Substitutions in a minibinder against a bacterial alpha/beta hydrolase family protein

The target was a bacterial protein of the alpha/beta hydrolase family, possibly a single domain of it. The site was a largely hydrophobic surface made up of strands, helices and their adjoining loops.

Target sequence: MWLAGFSFGSYISIAHARQLDAAALISVAPPVGRWPFDALALPGCPWLVVQGENDEVVDPQAVFDFVERLESKPVLIRMPDTGHFFHRRLMDLRGAVRHAIRGWLPPPREVT

Starting binder, 70 residues: MTRAERHRRIVRLLYRRAREIAPELAPHLAAIVIDDDGRTYRASPPNDPEADAFQREVLGGEPVDPLPED

In silico complex, binder last:
Amino acid sequence: MWLAGFSFGSYISIAHARQLDAAALISVAPPVGRWPFDALALPGCPWLVVQGENDEVVDPQAVFDFVERLESKPVLIRMPDTGHFFHRRLMDLRGAVRHAIRGWLPPPREVT
Amino acid sequence: MTRAERHRRIVRLLYRRAREIAPELAPHLAAIVIDDDGRTYRASPPNDPEADAFQREVLGGEPVDPLPED
């Protein structure tokens, strides 16, 4: 089971990933400056963070600094020329996520 | 309990927590569970454009079992 979240949804999914035993976590545009991300229990699984460098809602530097403080760091993708809602950048977002996770555990295969 | 039933319970939990933390944002919650066969379950009401875009474009699939309305 994987979890993914955008914006407020990323805060909620990060906050519950360990409790729910998530096998992978994807967080897009996490609002680090709005909720206490430093107080969250860290996920115990592979973790991707994607953040636009021109985000008008979430301070991108706050996200980058949060990731840098983590002892076990997620994969961080910084998207240039990209705002909070990824307008005109959704294909780029999709490509970056797919590329970053291709080496991770796939959904369990059925044994025949 | 079925896998689909378990995943629906998870998305209801996420939605309930979202309502507790920020009730004004919960209707727009864009959080999803992806099961072992690639089915997705989202913790937001249907027809939210930002959640639909996130679901479709980032994860490459359509929701199979959307979160029930409150």

All structures and binding outcomes described here were computed, and none was measured.

In the starting model, the binder's first helix and following loop lay against target Phe8, Ile12, His16 and nearby residues. Binder Ala30, Ile32 and Ile34 formed backbone hydrogen bonds with target Phe6, Ala4 and Trp2, respectively. The second helix covered target Phe6, Val28 and residues between Phe85 and Val97. Each variant was made from, and compared with, the best design to that point, termed the working design.

(1) With L13F/A18N, predicted binding weakened. In the first helix, binder Leu13 had only grazed target Gln19 and Leu20, whereas Ala18 had rested against target Phe8 and Ile12. The variant could not be placed reliably on the target. A larger, polar asparagine may have suited that hydrophobic spot poorly, although the phenylalanine could also have contributed.

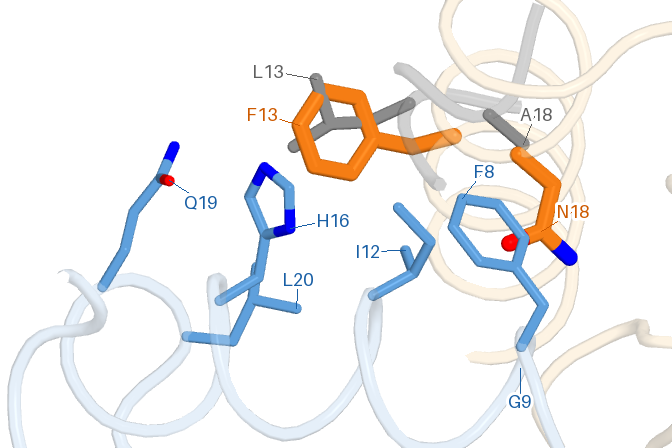
L13F/A18N near target Phe8, Ile12, Gln19 and Leu20, with old side chains in gray, new ones in orange and target residues in blue. Here and below, any dashes link polar atoms that lie close in one sampled model; the text goes by what most predictions agree on, which may be fewer bonds.

(2) The interface after I21E/A30E was predicted to be less stable. Binder Ile21, in the first helix, had contacted target Phe8, Tyr11 and Trp35, and loop residue Ala30 had lain against target Phe6. No dependable model of the complex emerged. Both substitutions introduced charge beside aromatic rings, where shedding water would presumably be costly.

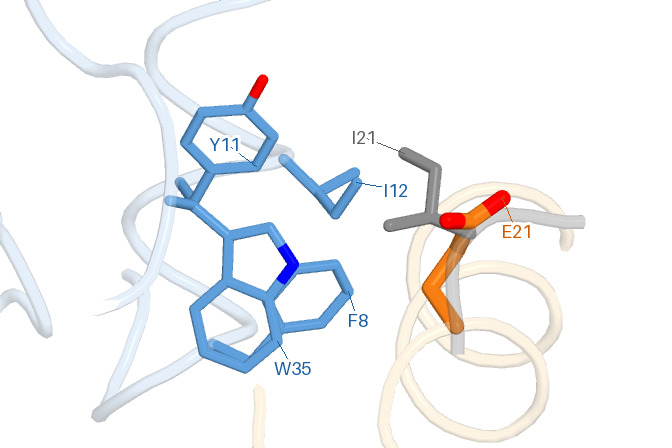
I21E with target Phe8, Tyr11, Ile12 and Trp35.

(3) For the F54W variant, binding was expected to stay level with the working design. Tryptophan at this second-helix position covered target Ala4, Gly5, Phe6 and Val28, as phenylalanine had. The surface apparently accommodated a larger aromatic ring without rewarding it, and Phe54 was retained.

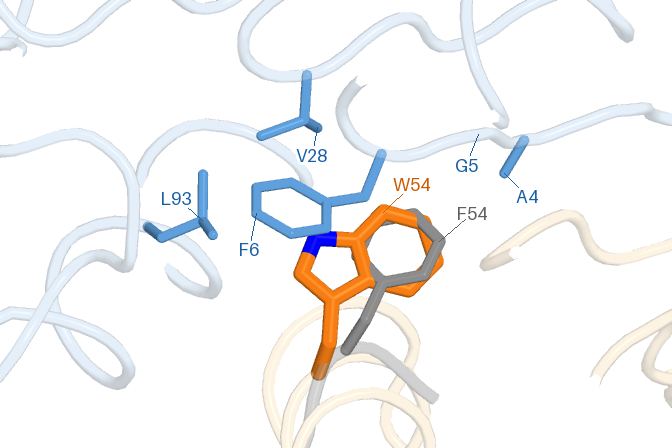
F54W with target Ala4, Gly5, Phe6, Val28 and Leu93.

(4) With V11A, predicted binding improved. Neither valine nor alanine at this first-helix position made a persistent target contact. Elsewhere, binder Asp36 gained a hydrogen bond to the backbone of target Met1, and Leu59 replaced Ile32 against target Ala4. The benefit was presumably indirect, perhaps reflecting alanine's greater preference for helices. V11A entered the working design.

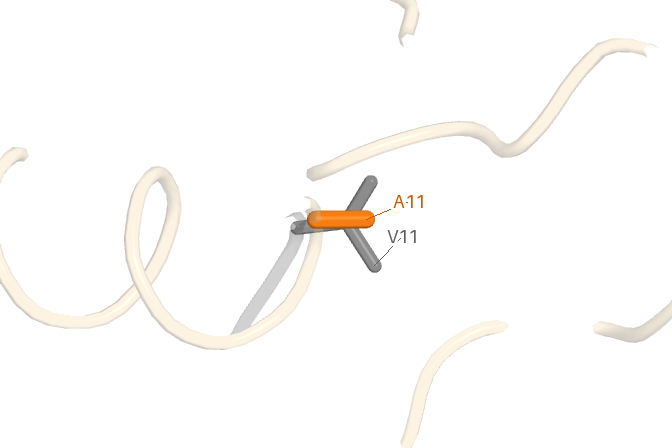
V11A, with no target residue close enough to be drawn.

(5) The modelled interface after L29F/F54E was much less stable. Binder Leu29, in the loop before the strand, had fitted against target Phe8, Gly9 and Ile12, while Phe54 had covered target Ala4, Gly5, Phe6 and Val28. The variant's position on the target was uncertain. Exchanging an aromatic ring for a carboxylate over nonpolar surface was a likely cause, but crowding at position 29 could not be excluded.

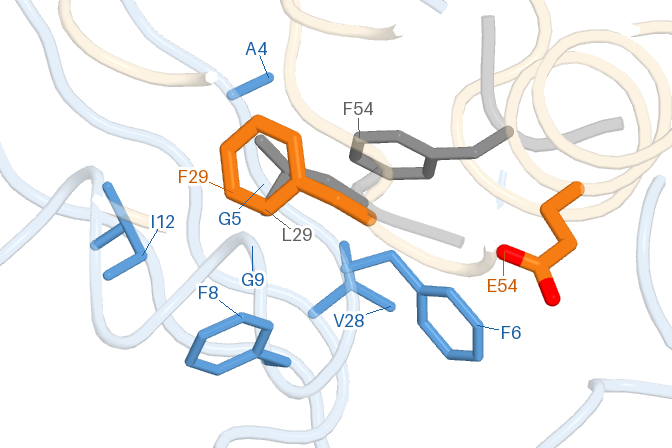
L29F/F54E with target Ala4, Phe6, Phe8, Ile12 and Val28.

(6) For L29E/A31E, binding was expected to fall far below that of the working design. Binder Leu29 had occupied the patch at target Phe8, Gly9 and Ile12, and strand residue Ala31 had sat against target Gly9. No trustworthy arrangement of the complex was obtained. The glutamates probably brought charge into a close, nonpolar fit, though their separate effects were unresolved.

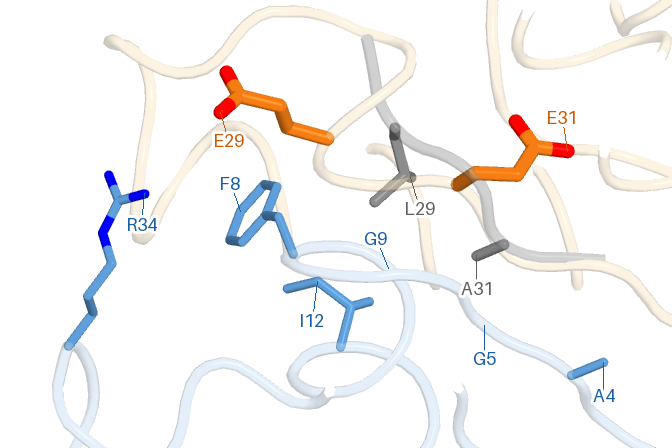
L29E/A31E, with the variant laid onto the earlier design's pose, near target Gly5, Phe8, Gly9 and Ile12.

(7) With V58K, predicted binding weakened sharply. Valine in the binder's second helix had contacted target Leu93; lysine instead formed a hydrogen bond to the backbone of target Phe85. Binder Glu50 lost contact with Phe85, and Phe54 with target Gly5 and Val28, although Ile32 returned to target Ala4. The long, charged side chain seemed to unseat the helix, at a cost the new bond did not offset.

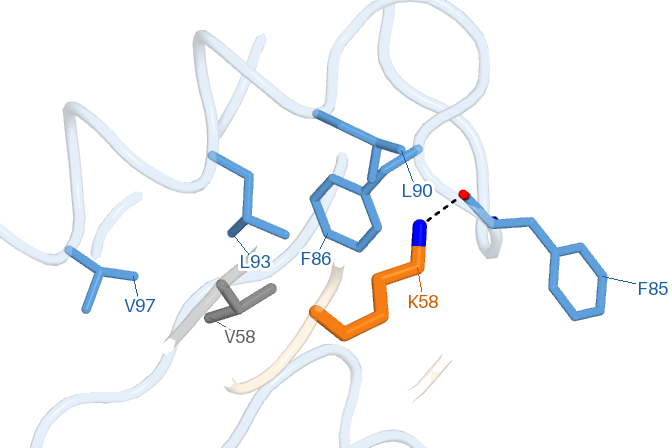
V58K with target Phe85, Phe86, Leu90, Leu93 and Val97.

(8) The interface after A31N/I34M was computed to be less stable. In the binder's strand, Asn31 stayed against target Gly9 and added hydrogen bonds to the backbone of target Ala4 and Gly9. Met34 kept the backbone bond with target Trp2 but lacked isoleucine's packing against Trp2 and Pro108. Binder Leu29 also left target Ile12, while Ile21 gained contact with target Trp35. The added polar bonds may not have compensated for the lost packing.

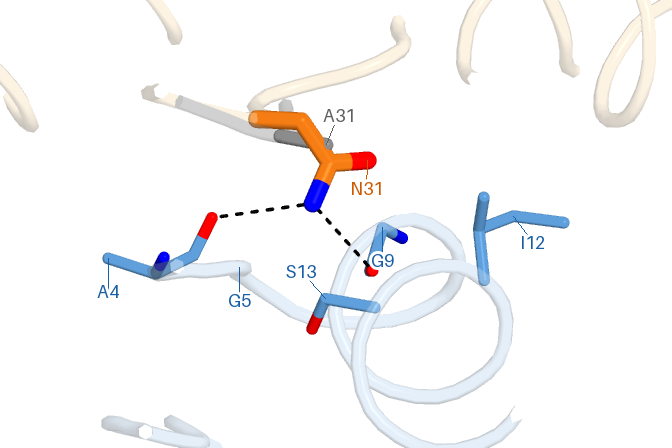
A31N with target Ala4, Gly5, Gly9, Ile12 and Ser13.

(9) For E50L/V58D, binding was expected to decrease relative to the working design. In the second helix, binder Leu50 met target Phe6, Phe86 and Leu90, whereas glutamate had met Phe85. Asp58 traded valine's contact with target Leu93 for a salt bridge with target Arg98. Binder Arg56 reached target Trp2, and Leu59 left target Ala4. As with V58K, charge at position 58 may have cost more than its new polar partner returned, but E50L was not assessed alone.

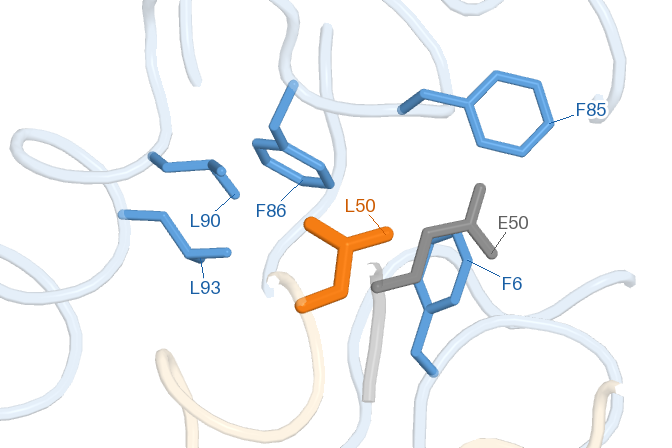
E50L, with the old binder laid onto the new pose, near target Phe6, Phe85, Phe86 and Leu90.

(10) With A31N/D37P, predicted binding weakened markedly. Binder Ala31 had adjoined target Gly9, and Asp37, in the loop after the strand, had only brushed target Arg109. The new contacts could not be modelled with confidence. Asparagine may have crowded the strand, and proline may have restricted the loop's backbone.

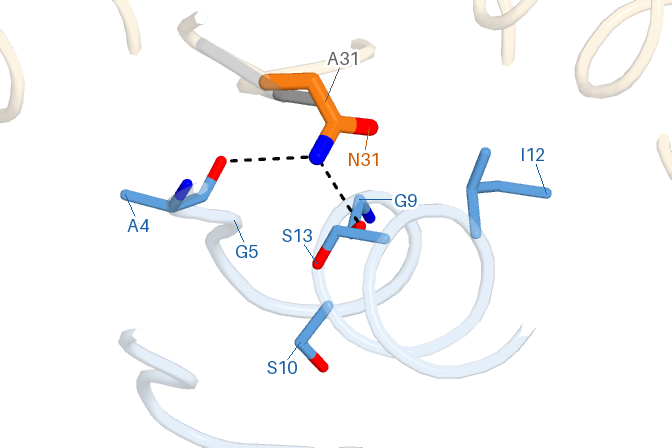
A31N with target Ala4, Gly5, Gly9, Ser10, Ile12 and Ser13.

(11) The modelled interface after A30V/E50D was about as stable as before. Binder Val30 preserved both the backbone hydrogen bond and the packing with target Phe6. The shorter Asp50 no longer reached target Phe85. This suggested that position 30 tolerated a slightly larger nonpolar residue and that the Phe85 contact was dispensable, unless the effects cancelled. Neither substitution was retained.

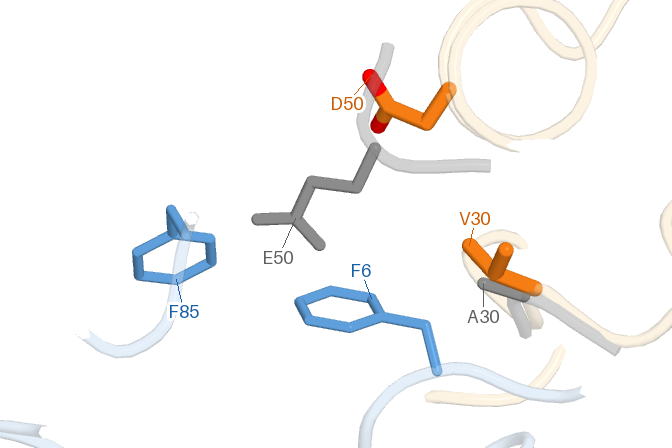
A30V/E50D with target Phe6 and Phe85.

(12) For L25Q/D37E, binding was expected to rise far above that of the working design. In the loop after the first helix, binder Gln25 lay against target Phe8 and Trp35, as leucine had. Glu37, like aspartate, only skimmed target Arg109, and binder Asp36 lost its hydrogen bond to target Met1. Glutamine can lie along aromatic rings while leaving its amide in water, but the contacts did not explain the gain. Both substitutions were carried forward.

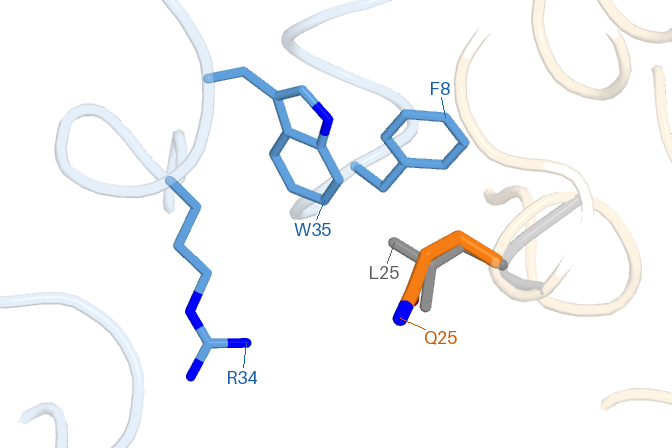
L25Q with target Phe8, Arg34 and Trp35.

(13) With A26I/A31M, predicted binding weakened greatly. Binder loop residue 26 lost its marginal contact with target Phe8. Met31 extended across target Gly9, Ile12 and Ser13, whereas alanine had lightly touched Ala4, Gly5 and Gly9. Binder Leu29 lost target Ile12, although Leu14 gained target Leu20. Methionine may have displaced Leu29, a plausible cost of bulk at position 31, but A26I was not separately tested.

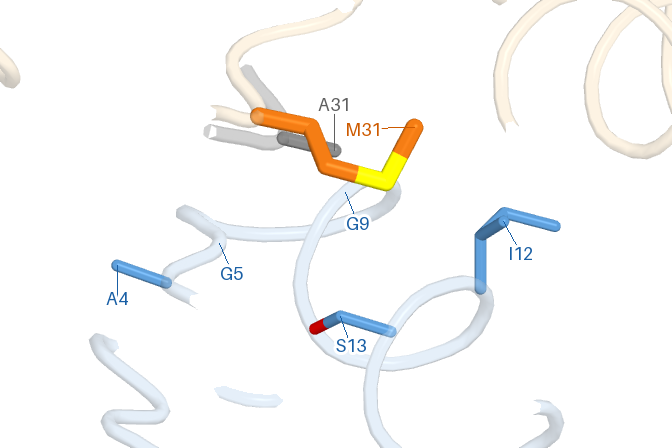
A31M with target Ala4, Gly5, Gly9, Ile12 and Ser13.

(14) The interface after A22L/L29T was predicted to be less stable. Binder Leu22, in the loop after the first helix, added target Trp35 to alanine's contact with Phe8. Thr29 kept Phe8 but fell short of target Ile12. Binder Ile21 gained Trp35, while Gln25 lost Phe8. Threonine may have underfilled the hydrophobic patch, or the larger Leu22 may have crowded its neighbours.

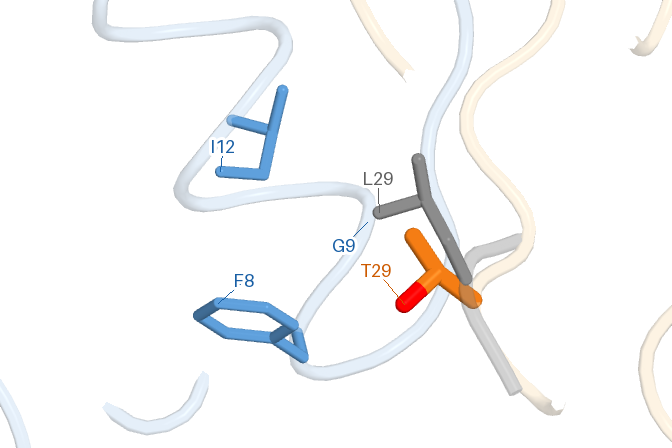
L29T with target Phe8, Gly9 and Ile12.

(15) For D35S/E57I, binding was expected to drop well below that of the working design. Binder strand residue 35 lost its faint contact with target Pro108. In the second helix, Ile57 settled against target Leu90 and Leu93, whereas glutamate had grazed Leu90, Met91 and Arg94. Binder Asp36 regained its hydrogen bond to target Met1. These contacts did not account for the decline, though removing negative charge near the target's arginines might have contributed.

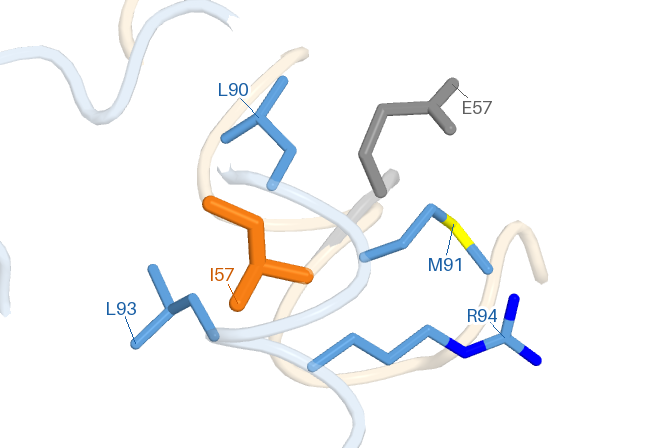
E57I with target Leu90, Met91, Leu93 and Arg94.

(16) With I34A/E50D, predicted binding weakened substantially. Binder Ala34 kept its backbone bond and contact with target Trp2 but lost Pro108, and Asp50 lost target Phe85. Binder Val58 and Leu59 gained target Val97 and Trp2, respectively. E50D had been tolerated alongside A30V in an earlier working design, which pointed tentatively to I34A. Alanine offers less nonpolar surface than isoleucine and favors strands less.

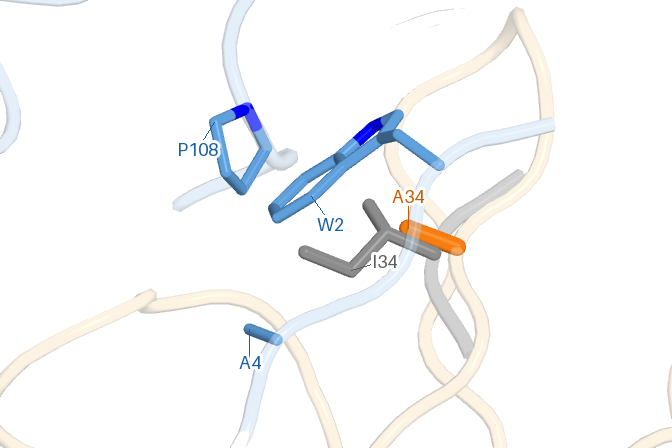
I34A with target Trp2, Ala4 and Pro108.

(17) The interface after Y15R/I32Y was predicted to be more stable. Binder position 15, in the first helix, had no lasting target contact as either residue, and Tyr32 kept the strand's backbone bond with target Ala4. Binder Ile34 lost its packing against target Trp2, and Phe54 its contact with Ala4. The contacts left the improvement unexplained, and an effect on the binder's own fold was possible. Both substitutions were retained.

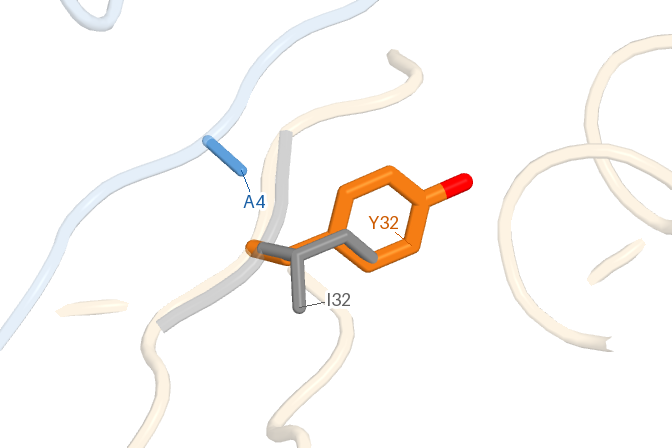
I32Y with target Ala4.

The best design overall was variant 17, which carried V11A/Y15R/L25Q/I32Y/D37E. Its interface was modelled with confidence, and its predicted binding was far better than that of the starting binder.

Final sequence: MTRAERHRRIARLLRRRAREIAPEQAPHLAAYVIDDEGRTYRASPPNDPEADAFQREVLGGEPVDPLPED

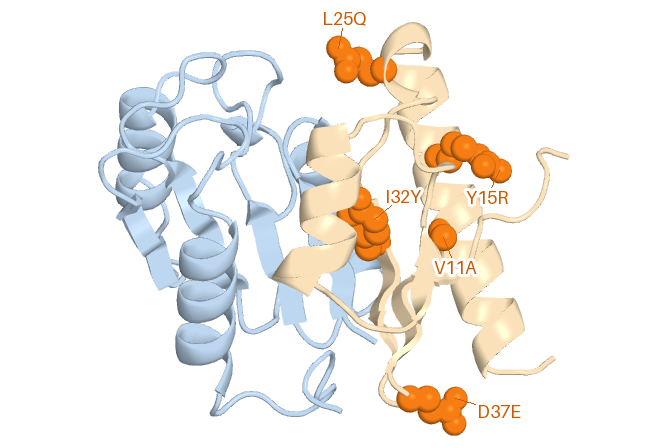
The final complex, with the target in pale blue, the binder in pale orange and side chains that differ from the start as orange spheres.

Taken together, the predictions favored a binder that paired its backbone with target Phe6, Ala4 and Trp2 through positions 30, 32 and 34, with hydrophobic packing on either side. On one side, binder Leu14, Ala18, Ile21 and Leu29 covered the surface around target Phe8 and Ile12, with glutamine accepted at position 25. On the other, they favored an aromatic residue at 54 over target Phe6 and Val28, and nonpolar Val58 against target Leu93. Along the paired segment, the preferred residues were alanine or valine at 30, alanine at 31 beside target Gly9, and isoleucine at 34, with tyrosine accepted at 32.

The predictions disfavored charge at binder positions 21, 29, 30, 31, 54 and 58, larger side chains at 31, and the replacements tried for Leu29 and Ile34. Except at position 58, this evidence came from paired substitutions. New hydrogen bonds or a salt bridge did not rescue variants that gave up hydrophobic packing. The computed gains came from variants that preserved the backbone pairing and most of that packing while changing residues at the edge of the interface or away from it.